The target is Elongin-A from the NPAAA clade, possibly a single domain of it: MMRRDQIRAHKRPTPTLVDLCVQKVIHNVRYLGNVGSFDQHMLEQILPHCTADQLMHVEKSTKGRDLSPVTDKLWKKFFEKQFGTNSTDEVIKRMKEKRVSFRWMQLFESLMGK

The starting antibody Fv, numbered sequentially along each chain, is: VH: QVQLVQSGAEVKKPGSSVKVSCKASGGSIRSQPISWVRQAPGQGLEWMGWIVPYFDETNYAQKFQGRVIITADESSNTAYMELNSLKSEDTAVYYCAKGINTNPIYLLLGSTSALDIWGQGTMVTVSS VL: DIVLTQTPLSLPVSLGDQASISCRSSQSVKNGFLKTPFHWYLQKPGQSPKLLIYKASNRASGVPDRFSGSGSGTDFTLKISRVEAEDLGVYFCSQNSKNGRTTFGAGTKLELK

Structure prediction before any mutation:
Amino acid sequence: MMRRDQIRAHKRPTPTLVDLCVQKVIHNVRYLGNVGSFDQHMLEQILPHCTADQLMHVEKSTKGRDLSPVTDKLWKKFFEKQFGTNSTDEVIKRMKEKRVSFRWMQLFESLMGK
Amino acid sequence: QVQLVQSGAEVKKPGSSVKVSCKASGGSIRSQPISWVRQAPGQGLEWMGWIVPYFDETNYAQKFQGRVIITADESSNTAYMELNSLKSEDTAVYYCAKGINTNPIYLLLGSTSALDIWGQGTMVTVSS
Amino acid sequence: DIVLTQTPLSLPVSLGDQASISCRSSQSVKNGFLKTPFHWYLQKPGQSPKLLIYKASNRASGVPDRFSGSGSGTDFTLKISRVEAEDLGVYFCSQNSKNGRTTFGAGTKLELK
């Protein structure tokens, strides 16, 4: 839309109903529990706003669905923030050497619980 | 709870070998590091090494490298410590010990918890 | 390997006394994956060692609250607020910070005057 305020008119699309719902959920992320019915796009927008405790609650509350496709990278970031990059790289190295794979939620939970 | 029961006392001649057993009950040895610690009469505690059966991994104190062999048999839930080329200075009580944490992630990290569970000890006397 | 130096080596007490045992490490006791991997053990006469304090300040199961551990880095302390007869024996400090490789202090004998 170049005719009246072309730069501004083109840069500000109207939010969809889904966008508004996602923003509402983000503002209330502390109340999230079972998210099994959320599509992956919504989870990818919402779950990064959780603290580690909130995300753990979501993981434990969600039935019948594996959230790791969305959450495993978030748990890796929580692990790296808590234990540092060197420790994170060492874990990756050891999983490769021992030919095992653990989810980052399991790694985080195990070391924080002790 | 998990218990560690060791083989009985042994009397050995210098130059020979001893193999002490450590049988676990109430939990598998596979997921737990097993340490061996000795104590000469009137002396302190001396860590010899450990085994992590899950990864078939051993780590030995430098003093014992080349003389000690630590193994495990998962089918009998038993760990073994063999000390070769015995000398009179090897006269000691030999303990096996382990932590209670069953989480395999600690095994991955090569990290052992404190030694919460100890065997009763095995006296090995080396004399001519 | 990390050397642990305990002081005193002998600690004569009367029952009811407060007791304090120090342990100093030659290097900082750190593990990137574990909180302070520093521990205290008690060996009573004729018995195997028993875990008393783990991770510097946590009491093992069944250990009375008169035992407390503190410290970080290189300096660690075990305190007994009121010594009882069952507390007599040899106390060992220990660390396992480098890939589970364990070292022990020389021990402190807590004994009656």
């Amino acid at each position: 839309m170049m005719r009246r305020d072309q730069i501004r008119a083109h840069k500000r699309p109207t939010p969809t109903l889904v966008d508004l719902c996602v923003q509402k959920v983000i503002h209330n992320v502390r109340y999230l529990g079972n998210v099994g019915s959320f599509d992956q796009h919504m989870l990818e927008q919402i779950l990064p706003h959780c603290t580690a405790d909130q995300l753990m609650h979501v993981e434990k509350s969600t039935k019948g669905r594996d959230l790791s496709p969305v959450t495993d990278k978030l748990w890796k970031k929580f692990f790296e923030k808590q234990f540092g990059t060197n420790s994170t790289d060492e874990v990756i190295k050891r999983m490769k050497e021992k030919r095992v794979s653990f989810r980052w939620m399991q790694l985080f939970e195990s070391l924080m619980g002790k | 709870q998990v218990q560690l029961v060791q083989s009985g006392a042994e009397v050995k001649k210098p130059g020979s070998s001893v193999k002490v057993s450590c049988k676990a009950s109430g939990g598998s040895i596979r997921s737990q590091p097993i340490s061996w610690v000795r104590q000469a009469p009137g002396q302190g505690l001396e860590w010899m090494g450990w085994i992590v059966p899950y990864f078939d991994e051993t780590n030995y104190a430098q003093k014992f490298q080349g003389r000690v062999i630590i193994t495990a048999d998962e089918s009998s839930n038993t760990a073994y410590m063999e000390l070769n080329s015995l000398k009179s200075e090897d006269t000691a009580v030999y303990y096996c010990a382990k932590g209670i944490n069953t989480n395999p992630i600690y095994l991955l990290l090569g990290s052992t918890s404190a030694l919460d569970i100890w065997g009763q000890g095995t006296m090995v006397t080396v004399s001519s | 390997d990390i050397v642990l130096t305990q002081t005193p080596l002998s600690l004569p007490v009367s029952l009811g006394d407060q007791a304090s045992i120090s342990c100093r490490s030659s290097q900082s006791v750190k593990n990137g994956f574990l909180k302070t991997p520093f521990h205290w053990y008690l060996q009573k006469p004729g018995q195997s060692p028993k875990l008393l304090i783990y991770k510097a300040s946590n009491r093992a199961s069944g250990v009375p609250d008169r035992f407390s551990g503190s410290g970080s880095g290189t300096d660690f302390t075990l305190k007994i607020s009121r010594v009882e007869a069952e507390d007599l024996g040899v106390y060992f400090c220990s660390q396992n910070s480098k890939n589970g490789r364990t070292t022990f202090g020389a021990g402190t004998k807590l004994e009656l005057k």

All structures and effects described here are computed, and none has been confirmed by experiment.

The first variant carries heavy-chain E57D in CDR-H2, where Glu57 forms a salt bridge with target Lys98. Predicted binding is essentially unchanged. Asp57 keeps the bridge, suggesting that charge matters more here than reach. Glu57 is retained.

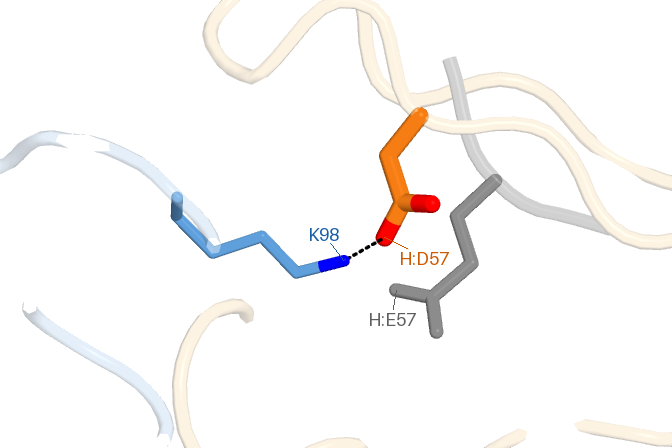
Heavy-chain E57D beside target Lys98, with the old side chain gray, the new one orange and target residues blue. The close-ups each come from a single predicted structure, whose polar contacts are dashed; a bond that most other predictions lack is treated as absent in the text.

Heavy-chain I105M alters a CDR-H3 residue that rests against target Phe102, Gln106, Leu107 and Ser110. The change is predicted to impair binding and is dropped. No reliable pose emerges, but methionine, though hydrophobic, may fit this site less well than compact, branched isoleucine.

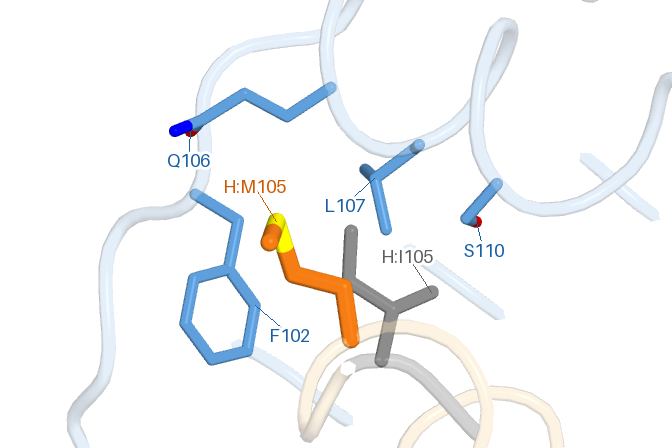
Heavy-chain I105M with target Phe102, Gln106, Leu107 and Ser110.

Heavy-chain I105F+L108G is combined with light-chain G32F. Alongside Ile105, Leu108 contacts target Arg94, Met95, Lys98 and Phe102, while Gly32 in CDR-L1 grazes target Phe83. This variant scores below the starting design, and its placement is uncertain. Added bulk or the loss of the leucine side chain could be responsible.

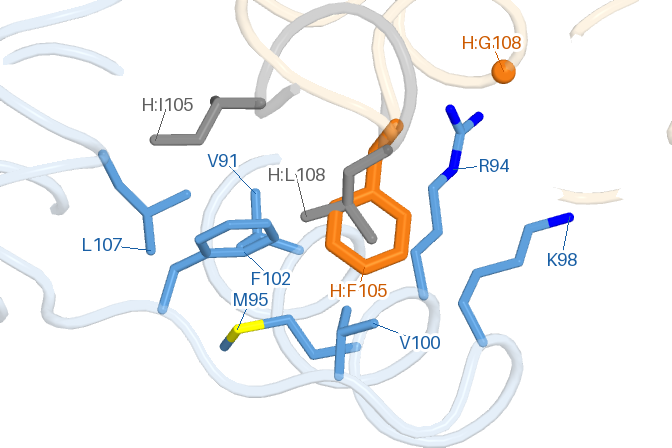
Heavy-chain I105F+L108G, laid onto the earlier pose, with target residues including Arg94, Met95 and Phe102.

Heavy-chain E57D+I105Y changes both the partner of target Lys98 and the isoleucine beside target Phe102 and Leu107. The pair is predicted to diminish binding and gives no dependable pose. Because E57D alone is about neutral, the likelier cause is Tyr105, whose ring may be too large.

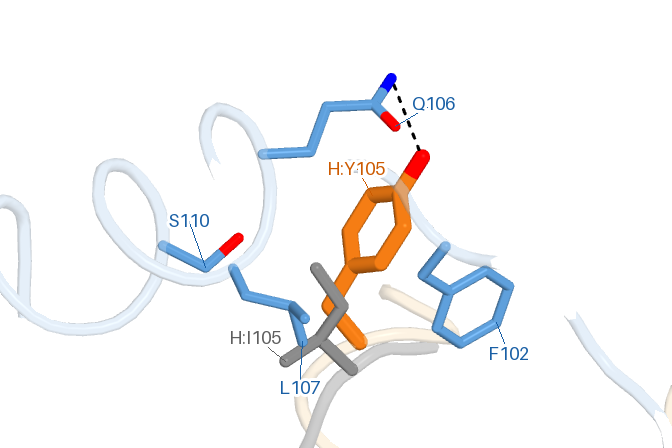
Heavy-chain I105Y with target Phe102, Gln106, Leu107 and Ser110.

In heavy-chain F55L, leucine replaces a CDR-H2 ring lying against target Lys98. The variant scores below the starting design, which remains the best so far. The complex cannot be modelled with confidence, although a flat ring plausibly supports the lysine's hydrocarbon stem better than leucine does.

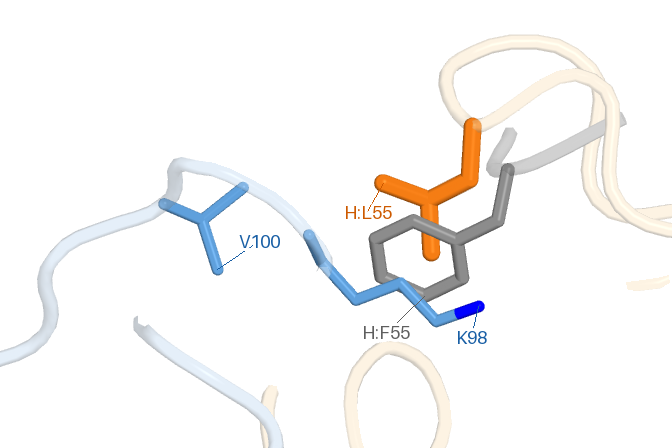
Heavy-chain F55L with target Lys98 and Val100.

Heavy-chain F55Y changes the same ring on Lys98, together with light-chain K35H at a CDR-L1 lysine that only brushes target Lys114. This variant is predicted to improve binding and becomes the best design so far. Tyr55 now covers target Val100 as well as Lys98, and His35 makes no persistent contact. Heavy-chain Glu57 gains a salt bridge with target Arg94, while heavy-chain Leu109 loses its backbone hydrogen bond to that residue. Broader ring contact and one less positive charge near Lys114 may both help.

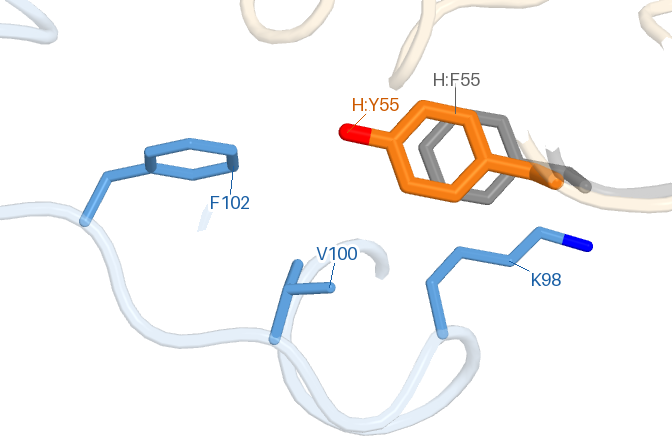
Heavy-chain F55Y with target Lys98, Val100 and Phe102.

Heavy-chain N101G+I105N is joined by light-chain G32K. Asn101 in CDR-H3 lightly touches target Lys114, Ile105 now also contacts target Leu111, and the Gly32 backbone hydrogen-bonds to target Ser87. The combination scores far below the best design so far. The pose shifts, Gly101 has no stable contact, and Asn105 merely skims Ser110 and Leu111. Lys32 forms a salt bridge with target Glu90, which apparently cannot offset losses such as the hydrophobic packing at heavy-chain position 105.

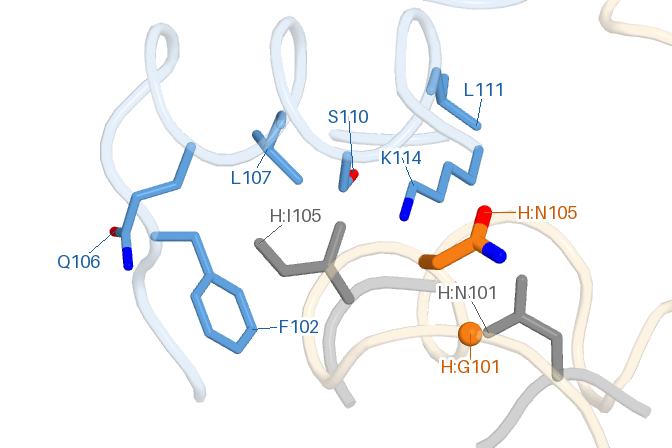
Heavy-chain N101G+I105N with target residues including Phe102, Leu107, Leu111 and Lys114.

Another variant pairs heavy-chain N101M+N103T with light-chain G32R. Besides the light touch of Asn101 on Lys114 and the bond from Gly32 to Ser87, it involves Asn103, which hydrogen-bonds to target Ser110. It is predicted to diminish binding sharply and is discarded. Without a trustworthy pose, the contacts offer no explanation.

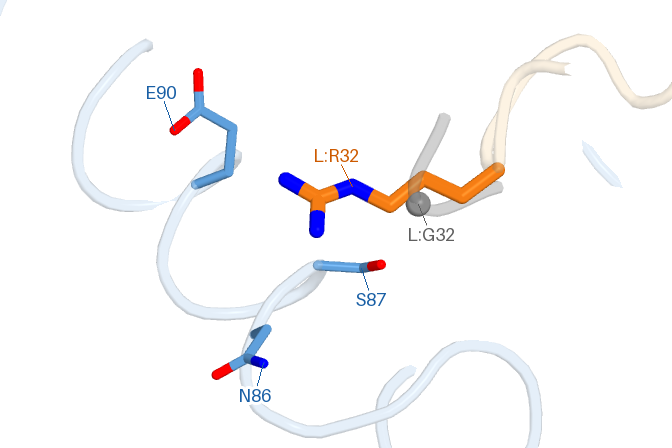
Light-chain G32R with target Asn86, Ser87 and Glu90.

Heavy-chain I100A+G110Q, in CDR-H3, comes with light-chain P37M in CDR-L1. Ile100 and Pro37 have no lasting target contact, and Gly110 just reaches target Arg94. The set is predicted to boost binding, and all three changes are carried forward. Gln110 lies against Arg94, while Ala100 and Met37 stay out of contact. Heavy-chain Leu108 and Leu109 gain packing on target Val100 and Arg94, respectively, and light-chain His35 hydrogen-bonds to the target Leu111 backbone, although the bond from heavy-chain Asn103 to Ser110 disappears. Fuller packing around Arg94 may help, but so may indirect effects on loop shape.

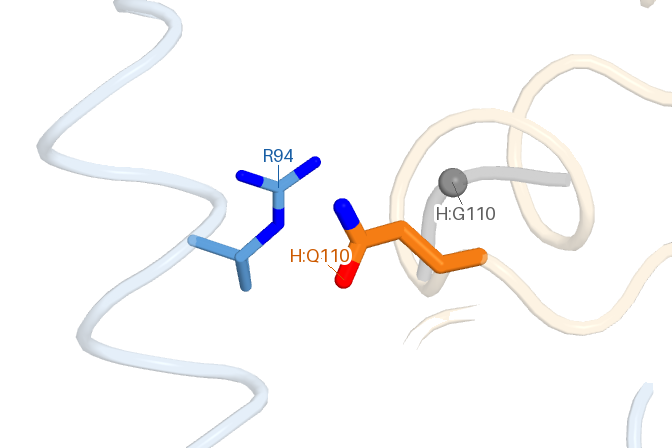
Heavy-chain G110Q with target Arg94.

Heavy-chain N101S+L108V is tested with light-chain L34D. Asn101 still grazes Lys114, Leu108 spans target Arg94, Met95, Lys98, Val100 and Phe102, and Leu34 in CDR-L1 rests on target Phe83. Predicted binding is greatly impaired. Val108 keeps a backbone bond to Arg94 and gains target Val91, but no longer reaches Lys98 or Val100. Ser101 and Asp34 lack stable contacts, and heavy-chain Glu57 loses its bridge to Arg94. Shortening one leucine and replacing the other with a charged residue probably weakens two hydrophobic patches.

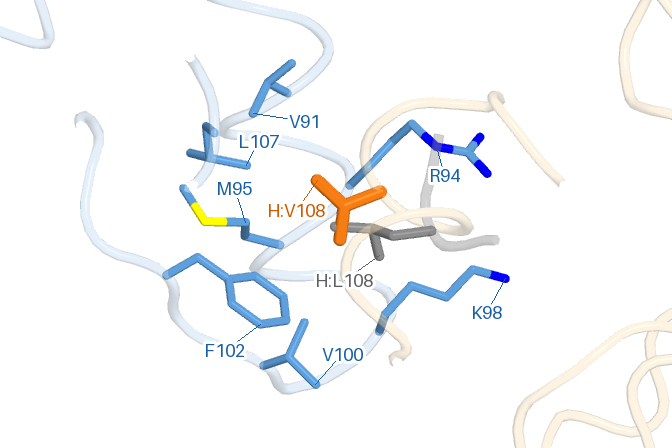
Heavy-chain L108V with target residues including Val91, Arg94, Lys98 and Val100.

Heavy-chain Y55K+N101D replaces the ring on target Lys98 and Val100 and the asparagine near Lys114. The result scores far below the best design so far. Lys55 still touches Lys98 but sits close to target Arg99, and Asp101 finds no steady partner. Heavy-chain Ile105 also loses target Phe102 and Gln106. Repulsion between like charges is a plausible cause, though every variant that changes Asn101 has also fared much worse.

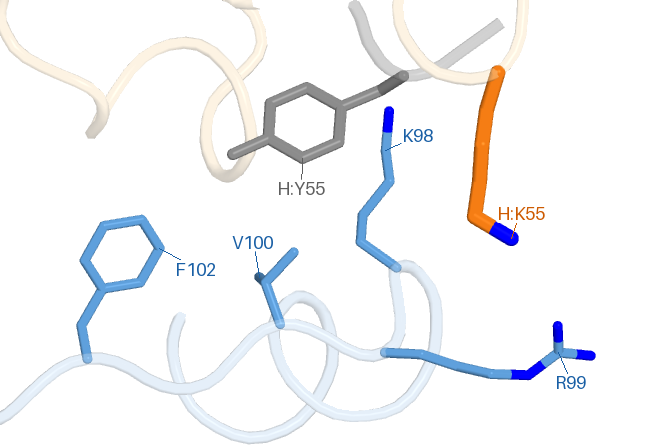
Heavy-chain Y55K with target Lys98, Arg99, Val100 and Phe102.

Heavy-chain Y106L accompanies light-chain G32D. Tyr106 in CDR-H3 hydrogen-bonds to the target Ser110 backbone and leans on Leu111, while Gly32 bonds to Ser87. The variant is predicted to impair binding and is set aside. Asp32 preserves the backbone bond, whereas Leu106 only packs against Ser110. Losing the tyrosine's combined polar and hydrophobic contact may be the cost, though Asp32 could contribute.

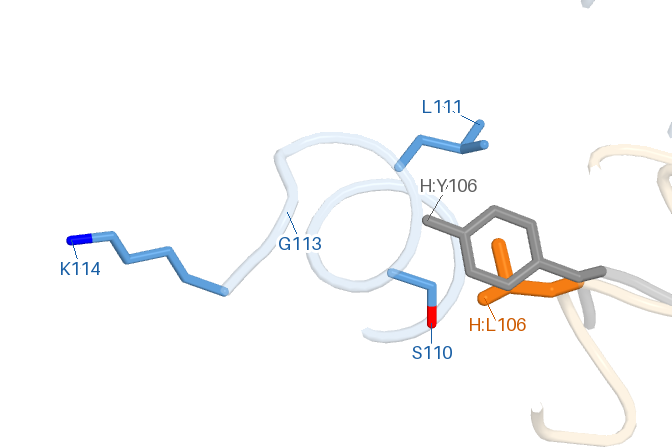
Heavy-chain Y106L with target Ser110, Leu111, Gly113 and Lys114.

Heavy-chain S111I changes a CDR-H3 serine with no consistent target contact. It scores above the best design so far and is kept. Ile111 makes only glancing contact with target Leu111. Heavy-chain Asn103 regains its bond to target Ser110, while heavy-chain Tyr55 loses target Val100. So little direct contact hardly explains the gain, and the branched side chain may instead steady the loop.

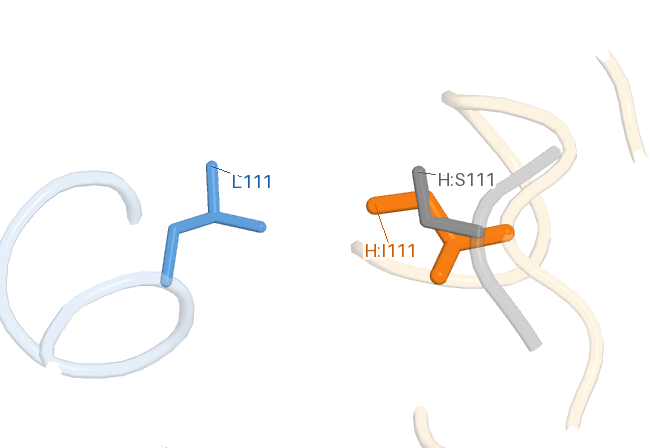
Heavy-chain S111I with target Leu111.

Heavy-chain E57N is combined with light-chain G32D+K55P. Glu57 bridges to target Arg94 and Lys98, Gly32 bonds to Ser87, and Lys55 in CDR-L2 hydrogen-bonds to the target Lys114 backbone. The changes are predicted to diminish binding and are not adopted. Asp32 again keeps its bond, but neither Asn57 nor Pro55 holds a contact, and heavy-chain Tyr55 leaves Lys98. The lost salt bridges and hydrogen bond are likely contributors.

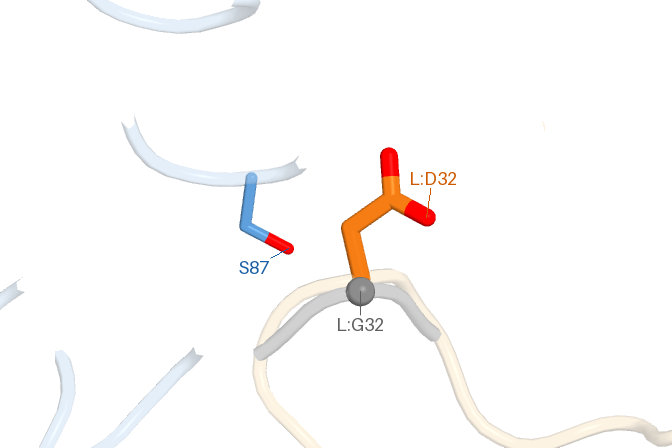
Light-chain G32D with target Ser87.

The best design overall carries heavy-chain F55Y+I100A+G110Q+S111I and light-chain K35H+P37M. It has a confidently modelled interface and scores far above the start: VH: QVQLVQSGAEVKKPGSSVKVSCKASGGSIRSQPISWVRQAPGQGLEWMGWIVPYYDETNYAQKFQGRVIITADESSNTAYMELNSLKSEDTAVYYCAKGANTNPIYLLLQITSALDIWGQGTMVTVSS VL: DIVLTQTPLSLPVSLGDQASISCRSSQSVKNGFLHTMFHWYLQKPGQSPKLLIYKASNRASGVPDRFSGSGSGTDFTLKISRVEAEDLGVYFCSQNSKNGRTTFGAGTKLELK

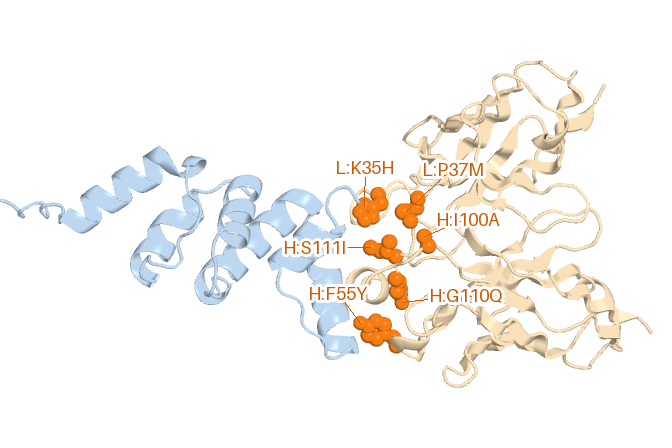
The final complex, with the target pale blue, the binder pale orange and changed side chains as orange spheres.

The predictions favor a hydrophobic CDR-H3 laid across the target's helices. Heavy-chain Ile105 suits the site formed by target Phe102, Leu107 and Leu111, and heavy-chain Leu108 reaches from target Arg94 to Phe102. Heavy-chain Leu109 and Gln110 pack against Arg94, with Ile111 a favorable neighbor. Beside target Ser110, heavy-chain Asn103 and Tyr106 supply hydrogen bonds. The basic patch of target Arg94, Lys98 and Arg99 appears to prefer an aromatic ring at heavy-chain position 55 and an acid at 57. Light-chain Phe33 and Leu34 cover target Phe83, while light-chain His35 and Lys55 bond to the target backbone at Leu111 and Lys114.

The predictions disfavor methionine at heavy-chain position 105 and leucine at 55. On evidence from combined changes only, they also argue against rings or polar residues at heavy-chain 105, smaller residues at 108, positive charge at 55, and replacing heavy-chain Asn101, heavy-chain Tyr106 or light-chain Gly32.